Designing a small binder for a Roadblock/LC7 protein

The binder covers a largely helical surface of a Roadblock/LC7 domain-containing protein from Aquificaceae, along with neighboring loops and both ends of the target chain. It is a 70-residue minibinder with three helices.

Target sequence: MDMISYRLKEQELEEITKRLQEYKNSLLLDLVVLMDDGGRLVSFAPYVDSYKPIAQRVALVGAAVVGAVDQLEHVISSKKSMFFSGQEKNMYVHMLSHKFMLASVFNHKVPLGSVKLFKEKLSRELTTLLENALARGESRVVRFEDLAL

Starting binder: DDEENIELLGKLFELVLEIQENKTDSLKEEFKRIARKVYIDAKKENTEISKIILAILEVLFKFYVSVVDN

All structures and binding effects here are inferred by computation rather than observed. Every substitution is in the binder, and each trial is compared with the reference, the best design so far.

1. Could histidine in place of Glu14, with alanine in place of Ser66, give the binder a tighter hold? Prediction: No, a looser hold. Glu14, in the first helix, forms a salt bridge with the target's Arg57, while Ser66, in the third, only grazes target Met3. The variant has no reliable modelled placement. Losing the charge pair is a plausible cause, though neither substitution is tested alone. The starting design remains the reference.

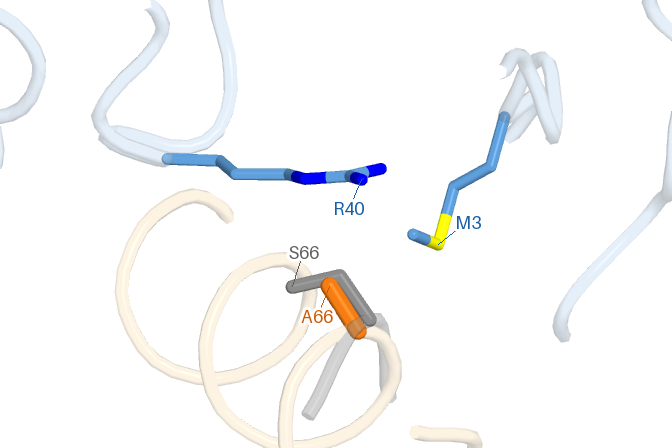
Alanine in place of Ser66 near target Met3 and Arg40, with the old side chain gray, the new one orange and target residues blue. These views use one predicted model apiece and draw its polar contacts as dashes; only those that persist from model to model count as bonds in the text.

2. Can you tell whether valine in place of Phe13 affects binding? Prediction: It seems to, and binding improves. The first-helix phenylalanine rests against the target's Leu60 and Val61, whereas valine only brushes these and Arg57. Less contact does not explain a gain, but the large ring may be an awkward fit. Val13 enters the reference.

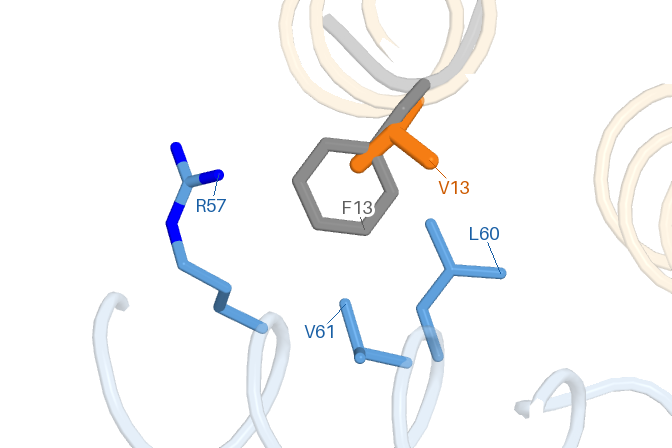
Valine in place of Phe13, with target Arg57, Leu60 and Val61.

3. Does asparagine in place of Gln20 impair binding? Prediction: No, it improves binding. The shorter amide gives up a hydrogen bond to the target's Gln56, but the binder's Leu17, one turn back along the first helix, now packs against that residue. This closer fit may outweigh an exposed hydrogen bond that water can readily replace. Asn20 is kept.

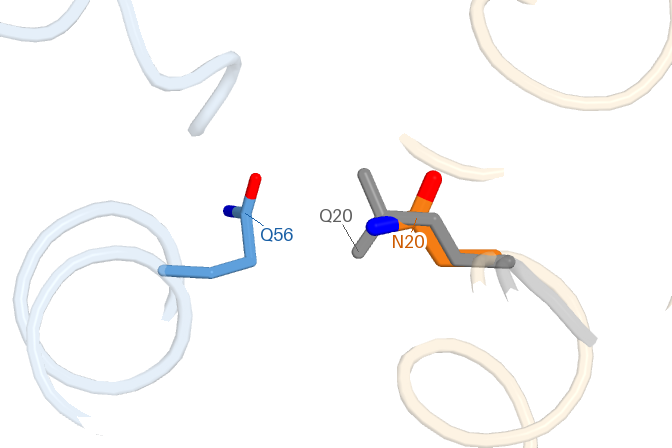
Asparagine in place of Gln20, with target Gln56.

4. Is it true that lysine in place of Glu58 would leave binding unaffected? Prediction: Yes, essentially unaffected. Both side chains lie against the target's Met1 from the third helix. Their carbon stems probably supply the contact, making the charge at the tip unimportant. The reference keeps Glu58.

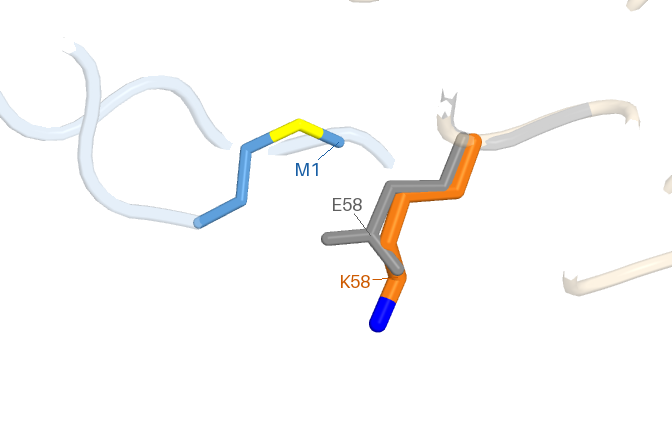
Lysine in place of Glu58, with target Met1.

5. Does methionine in place of Ile56 hurt binding? Prediction: No, binding is essentially unchanged. Either third-helix side chain covers the target's Ala64 and Ala68, so the longer, more flexible one seems to find nothing extra on this flat nonpolar patch. Ile56 stays.

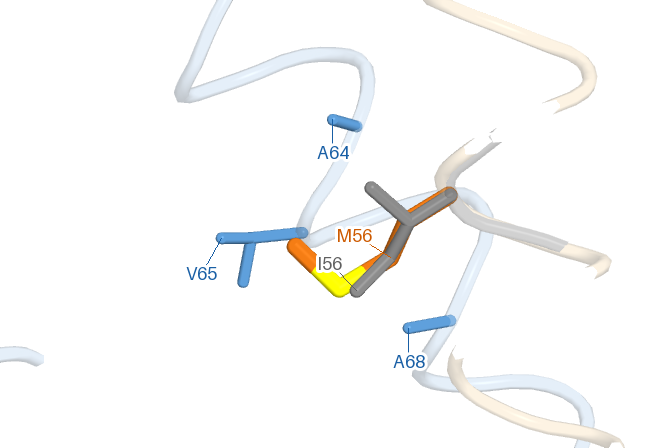
Methionine in place of Ile56, with target Ala64, Val65 and Ala68.

6. Do valine in place of Ile56, alanine in place of Val59 and tyrosine in place of Phe63 make the binder stickier? Prediction: No, far less sticky. In the reference, Ile56 meets target Ala64 and Ala68, Val59 nestles against target Gly38, Ala63 and Ala64, and Phe63 spans target Gly39, Arg40, Gln56 and Leu60. The variant cannot be placed with confidence. Shrinking Val59 may leave a central gap, but the effects cannot be separated. None is kept.

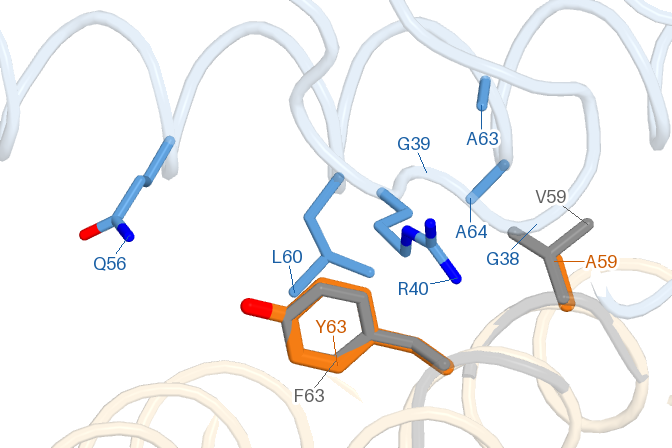
Tyrosine in place of Phe63 and alanine in place of Val59, with target Gly38, Gly39, Arg40, Leu60, Ala63 and Ala64.

7. Could phenylalanine in place of Val13, proline in place of Glu58 and serine in place of Asp69 tighten the hold? Prediction: No, a much looser hold. No dependable complex emerges. The ring disfavored in trial 2 returns, proline may distort the third helix where it meets target Met1, and serine cannot reproduce Asp69's salt bridge to target Arg140. Any of these could contribute, and the reference stands.

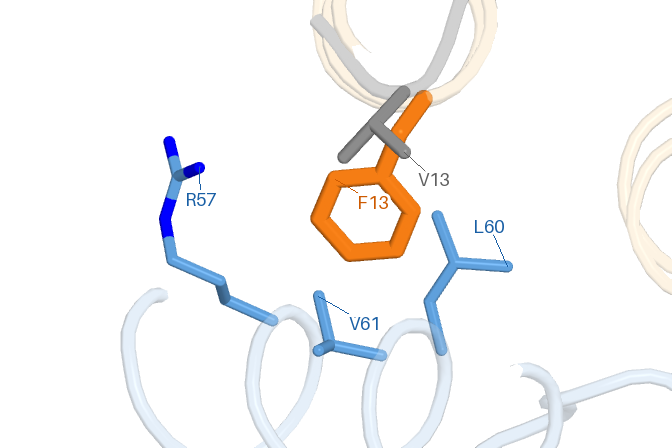
Phenylalanine in place of Val13, laid onto the earlier design's pose, with target Arg57, Leu60 and Val61.

8. Can you tell whether leucine in place of Ile52, glycine in place of Ala55 and lysine in place of Glu58 affect binding? Prediction: They seem to, and binding improves. Early in the third helix, Ile52 packs against target Gln71, while leucine also reaches target Ala68 and Leu72. Glycine trades alanine's packing on Gln71 for light contact with target Gly67, Ala68 and Gln71. Lysine still meets target Met1 and is neutral alone, which suggests that the other two improve the fit. All three are carried forward.

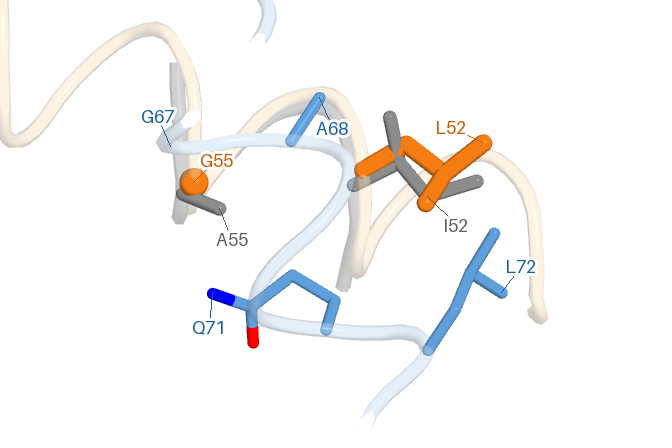
Leucine in place of Ile52 and glycine in place of Ala55, with target Gly67, Ala68, Gln71 and Leu72.

9. Does arginine in place of Lys51 impair binding? Prediction: No; binding is left intact. Both positive side chains merely skim target Gln71 from the third helix. Elsewhere, the binder's Arg36 gains a hydrogen bond to the backbone of target Leu147, without evident benefit. Lys51 stays.

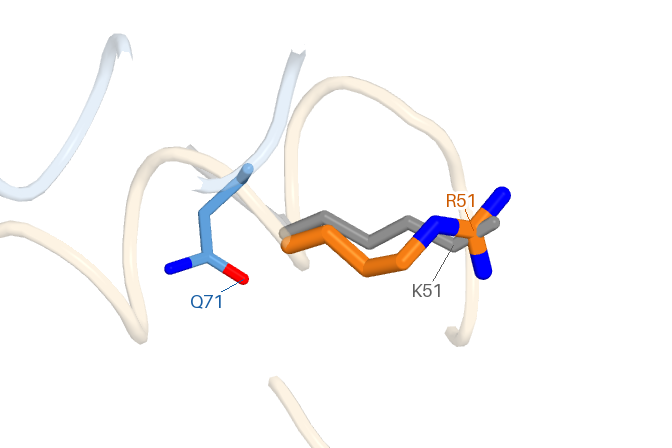
Arginine in place of Lys51, with target Gln71.

10. Is it true that glycine in place of Glu14, with proline in place of Ala35, would leave binding unaffected? Prediction: No, binding would drop sharply. Glycine loses the salt bridge to target Arg57 and makes no lasting contact. Proline, like alanine, meets target Phe144, but the binder's Lys32 comes off target Leu147. The missing charge pair and a strained second helix are both plausible causes. Neither substitution is kept.

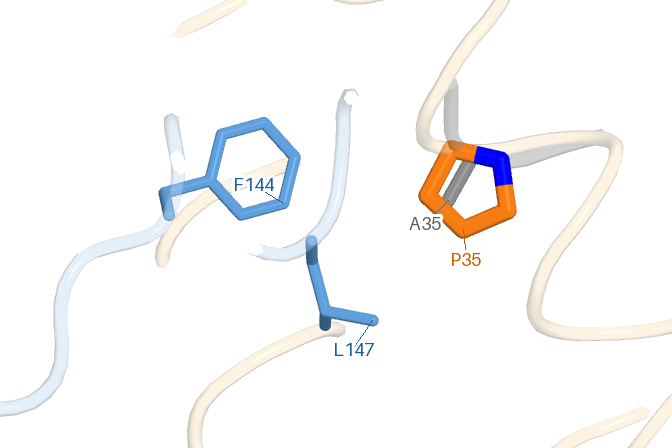
Proline in place of Ala35, with target Phe144 and Leu147.

11. Does tyrosine in place of Arg36 hurt binding? Prediction: No, binding is essentially unchanged. From the second helix, arginine lies along the target's last residues, Ala148 and Leu149, while tyrosine covers Leu147 and Ala148. One patch of the tail seems to substitute for another. Arg36 remains.

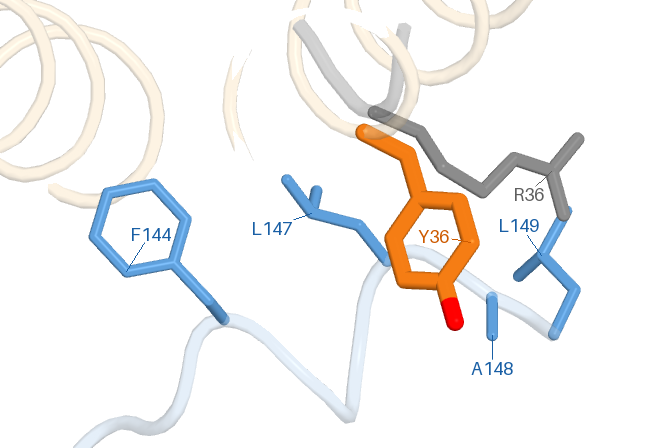
Tyrosine in place of Arg36, with target Phe144, Leu147, Ala148 and Leu149.

12. Do phenylalanine in place of Leu17, tryptophan in place of Tyr39 and glutamine in place of Lys58 make the binder stickier? Prediction: No, far less sticky. Position 17 still meets target Gln56, Arg57 and Leu60, and position 58 target Met1. Tryptophan, in the second helix, adds target Glu145 to the contact with Phe144, while the binder's Phe63 loses target Gln56. These small shifts hardly explain the drop, although the larger rings may crowd the interface. The reference is unchanged.

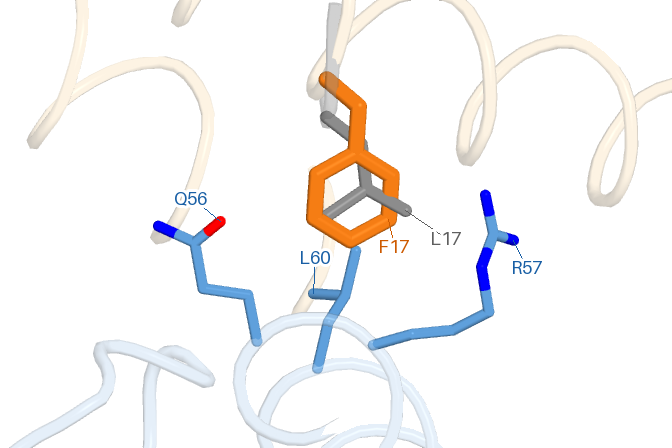
Phenylalanine in place of Leu17, with target Gln56, Arg57 and Leu60.

13. Could lysine in place of Arg36, with phenylalanine in place of both Leu52 and Leu57, tighten the hold? Prediction: No, the hold stays similar. Lysine retains target Ala148 but loses Leu149. The ring at 52 retains target Gln71 and Leu72 but loses Ala68, and the ring at 57 meets target Phe144 as leucine does. The added bulk appears tolerated without reaching new partners, and none is adopted.

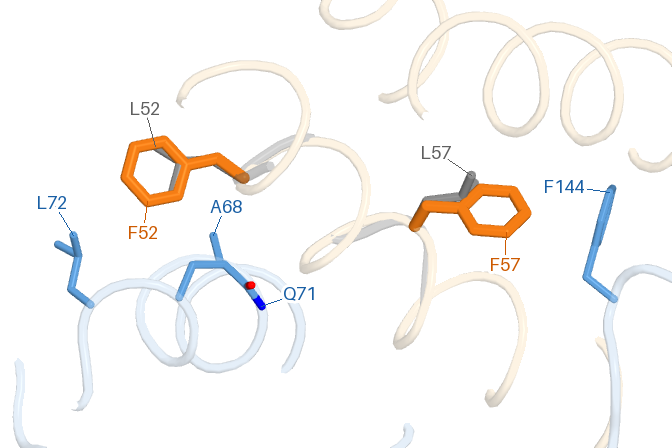
Phenylalanine in place of Leu52 and Leu57, with target Ala68, Gln71, Leu72 and Phe144.

14. Can you tell whether aspartate in place of Lys62 affects binding? Prediction: It seems to, and binding weakens greatly. The third-helix lysine packs against target Met1, Met3 and Gly38 and forms a salt bridge with target Asp37, despite the nearby positive charge of target Lys99. Aspartate keeps the packing but puts a negative charge beside Asp37. That repulsion probably outweighs its new salt bridge to target Arg40 and some added second-helix contact with target Leu147. Lys62 stays.

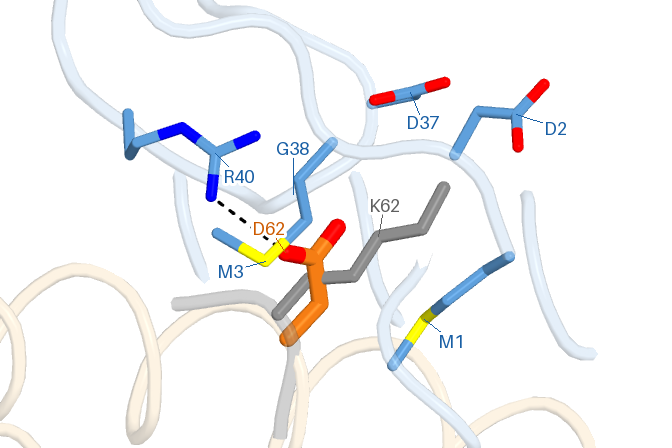
Aspartate in place of Lys62, with target Met1, Met3, Asp37, Gly38 and Arg40.

15. Does alanine in place of both Val16 and Ile56 impair binding? Prediction: No, it improves binding. Position 16, in the first helix, touches target Leu60 only lightly either way. Position 56 keeps target Ala64 and gives up Ala68. The contacts show no obvious gain, though alanine favors helices and may let these two settle more comfortably. Both substitutions join the reference.

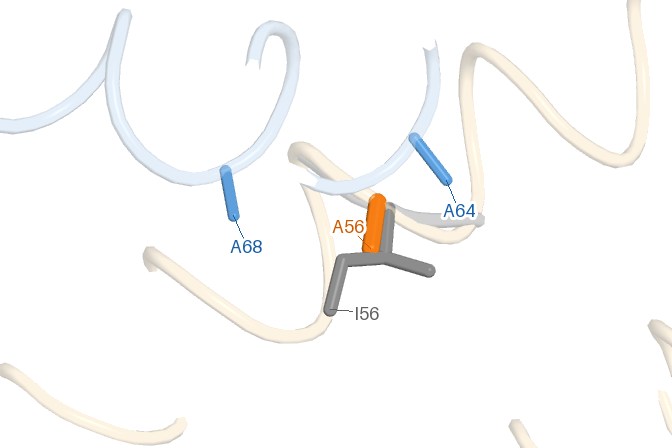
Alanine in place of Ile56, with target Ala64 and Ala68.

16. Is it true that threonine in place of Val13, with leucine in place of Glu14, would leave binding unaffected? Prediction: No, binding would drop steeply. Threonine presses on target Leu60 more than valine does, but brings a polar hydroxyl to a nonpolar patch. Leucine only grazes target Arg57, and the binder's Tyr39 loses its packing on target Glu145. As in trials 1 and 10, a setback accompanies loss of the Glu14 salt bridge, though always with a second substitution. Neither is kept.

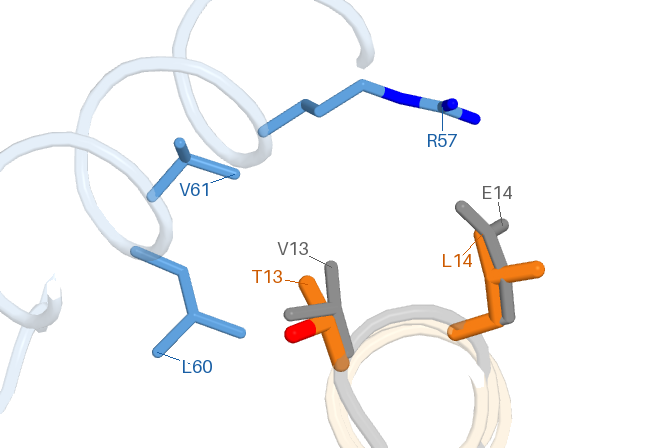
Threonine in place of Val13 and leucine in place of Glu14, with target Arg57, Leu60 and Val61.

17. Do glycine in place of Ala16, leucine in place of Glu48 and tyrosine in place of Phe63 hurt binding? Prediction: No, they help. Glycine drops a faint contact with target Leu60, and leucine, in the third helix, adds one with target Leu72. Tyrosine keeps target Gly38, Gly39, Arg40 and Leu60 but leaves Gln56. Elsewhere, the binder's Val13 settles onto target Leu60 and its Ala35 and Tyr39 onto target Leu147, while hydrogen bonds to target Glu145 and Asp2 and a contact with target Ala148 disappear. Better nonpolar packing may explain the gain, and tyrosine now seems an unlikely sole cause of the loss in trial 6. All three are carried forward.

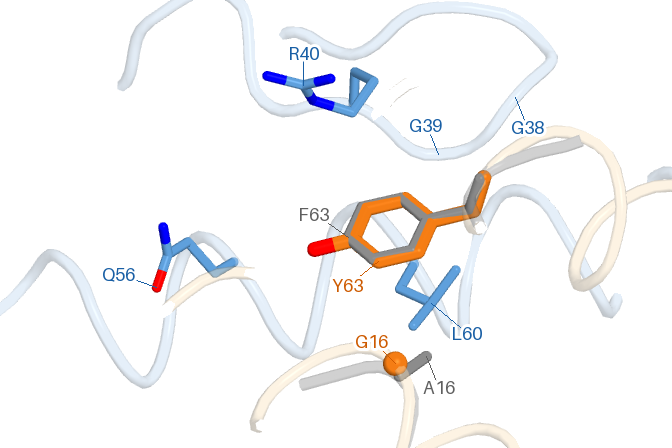
Tyrosine in place of Phe63 and glycine in place of Ala16, with target Gly38, Gly39, Arg40, Gln56 and Leu60.

18. Does arginine in place of Glu21 make the binder stickier? Prediction: No, about equally sticky. The first-helix glutamate just reaches target Gln56, and arginine makes no persistent contact. Charge probably matters little this far out on the rim. Glu21 stays.

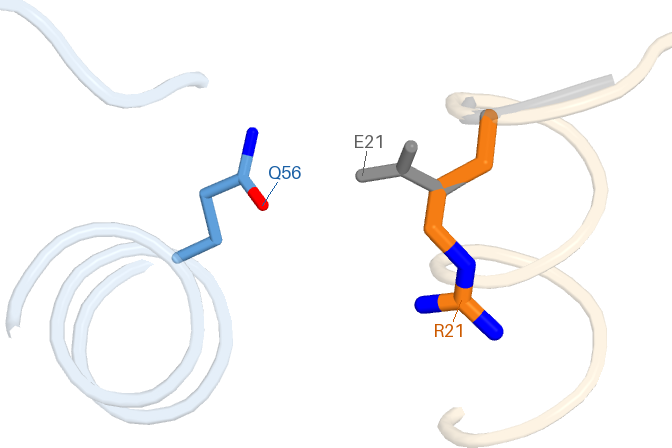
Arginine in place of Glu21, with target Gln56.

19. Could histidine in place of Leu17, arginine in place of Asn20 and tyrosine in place of Gly55 tighten the hold? Prediction: No, a much looser hold. In the reference, Leu17 packs against target Gln56, Arg57 and Leu60, Asn20 brushes target Arg40 and Gln56, and Gly55 skims target Gly67, Ala68 and Gln71. The variant has no trustworthy placement. Histidine adds polarity, arginine may repel Arg40, and tyrosine may simply not fit. All three are set aside.

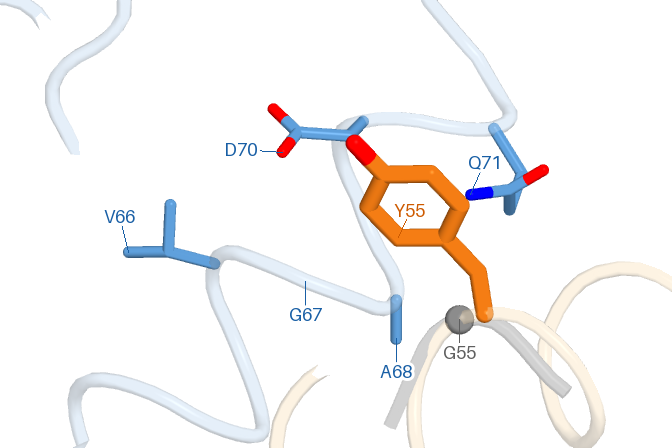
Tyrosine in place of Gly55, laid onto the earlier design's pose, with target Gly67, Ala68, Asp70 and Gln71.

The best design is the one from trial 17, which has a confidently modelled interface and is predicted to bind far better than the starting binder. It carries Val13, Gly16, Asn20, Leu48, Leu52, Gly55, Ala56, Lys58 and Tyr63.

Final binder: DDEENIELLGKLVELGLEINENKTDSLKEEFKRIARKVYIDAKKENTLISKLILGALKVLFKYYVSVVDN

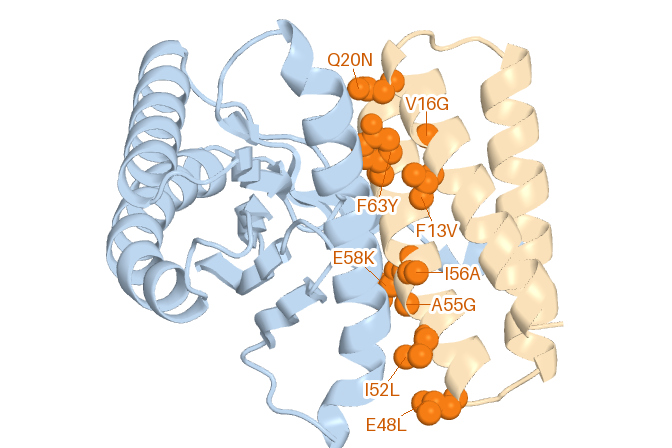
The whole final complex, with the target pale blue, the binder pale orange and side chains that differ from the start as orange spheres.

The predictions favor a closely fitting nonpolar core with complementary charges around it. The binder's third helix carries most of the interface. Its Leu52 covers target Ala68, Gln71 and Leu72, and its Ala56, Val59 and Leu60 gather around target Ala64. Its Phe61 meets target Met1, Val142, Phe144 and Leu147, and its Tyr63 lies over the target loop from Gly38 to Arg40. On either side, the binder's Val13 and Leu17 cover target Leu60, and its Tyr39 engages the target's tail. Several of these, including Phe61, are never varied, so their importance is inferred from contacts alone.

Among the binder's charges, the clearest preference is for lysine at 62, opposite target Asp37. The predictions also favor keeping Glu14 opposite target Arg57 and, less certainly, Asp69 opposite target Arg140. Binder positions 21, 36, 51 and 58 tolerate their single substitutions. Modest side chains are favored at binder positions 13 and 20, and small ones at 16, 55 and 56 appear in improved combinations. The predictions argue against an acid at 62 or phenylalanine at 13 and, on evidence from combined substitutions only, against helix prolines, rings at 17 or 55, and shrinking Val59.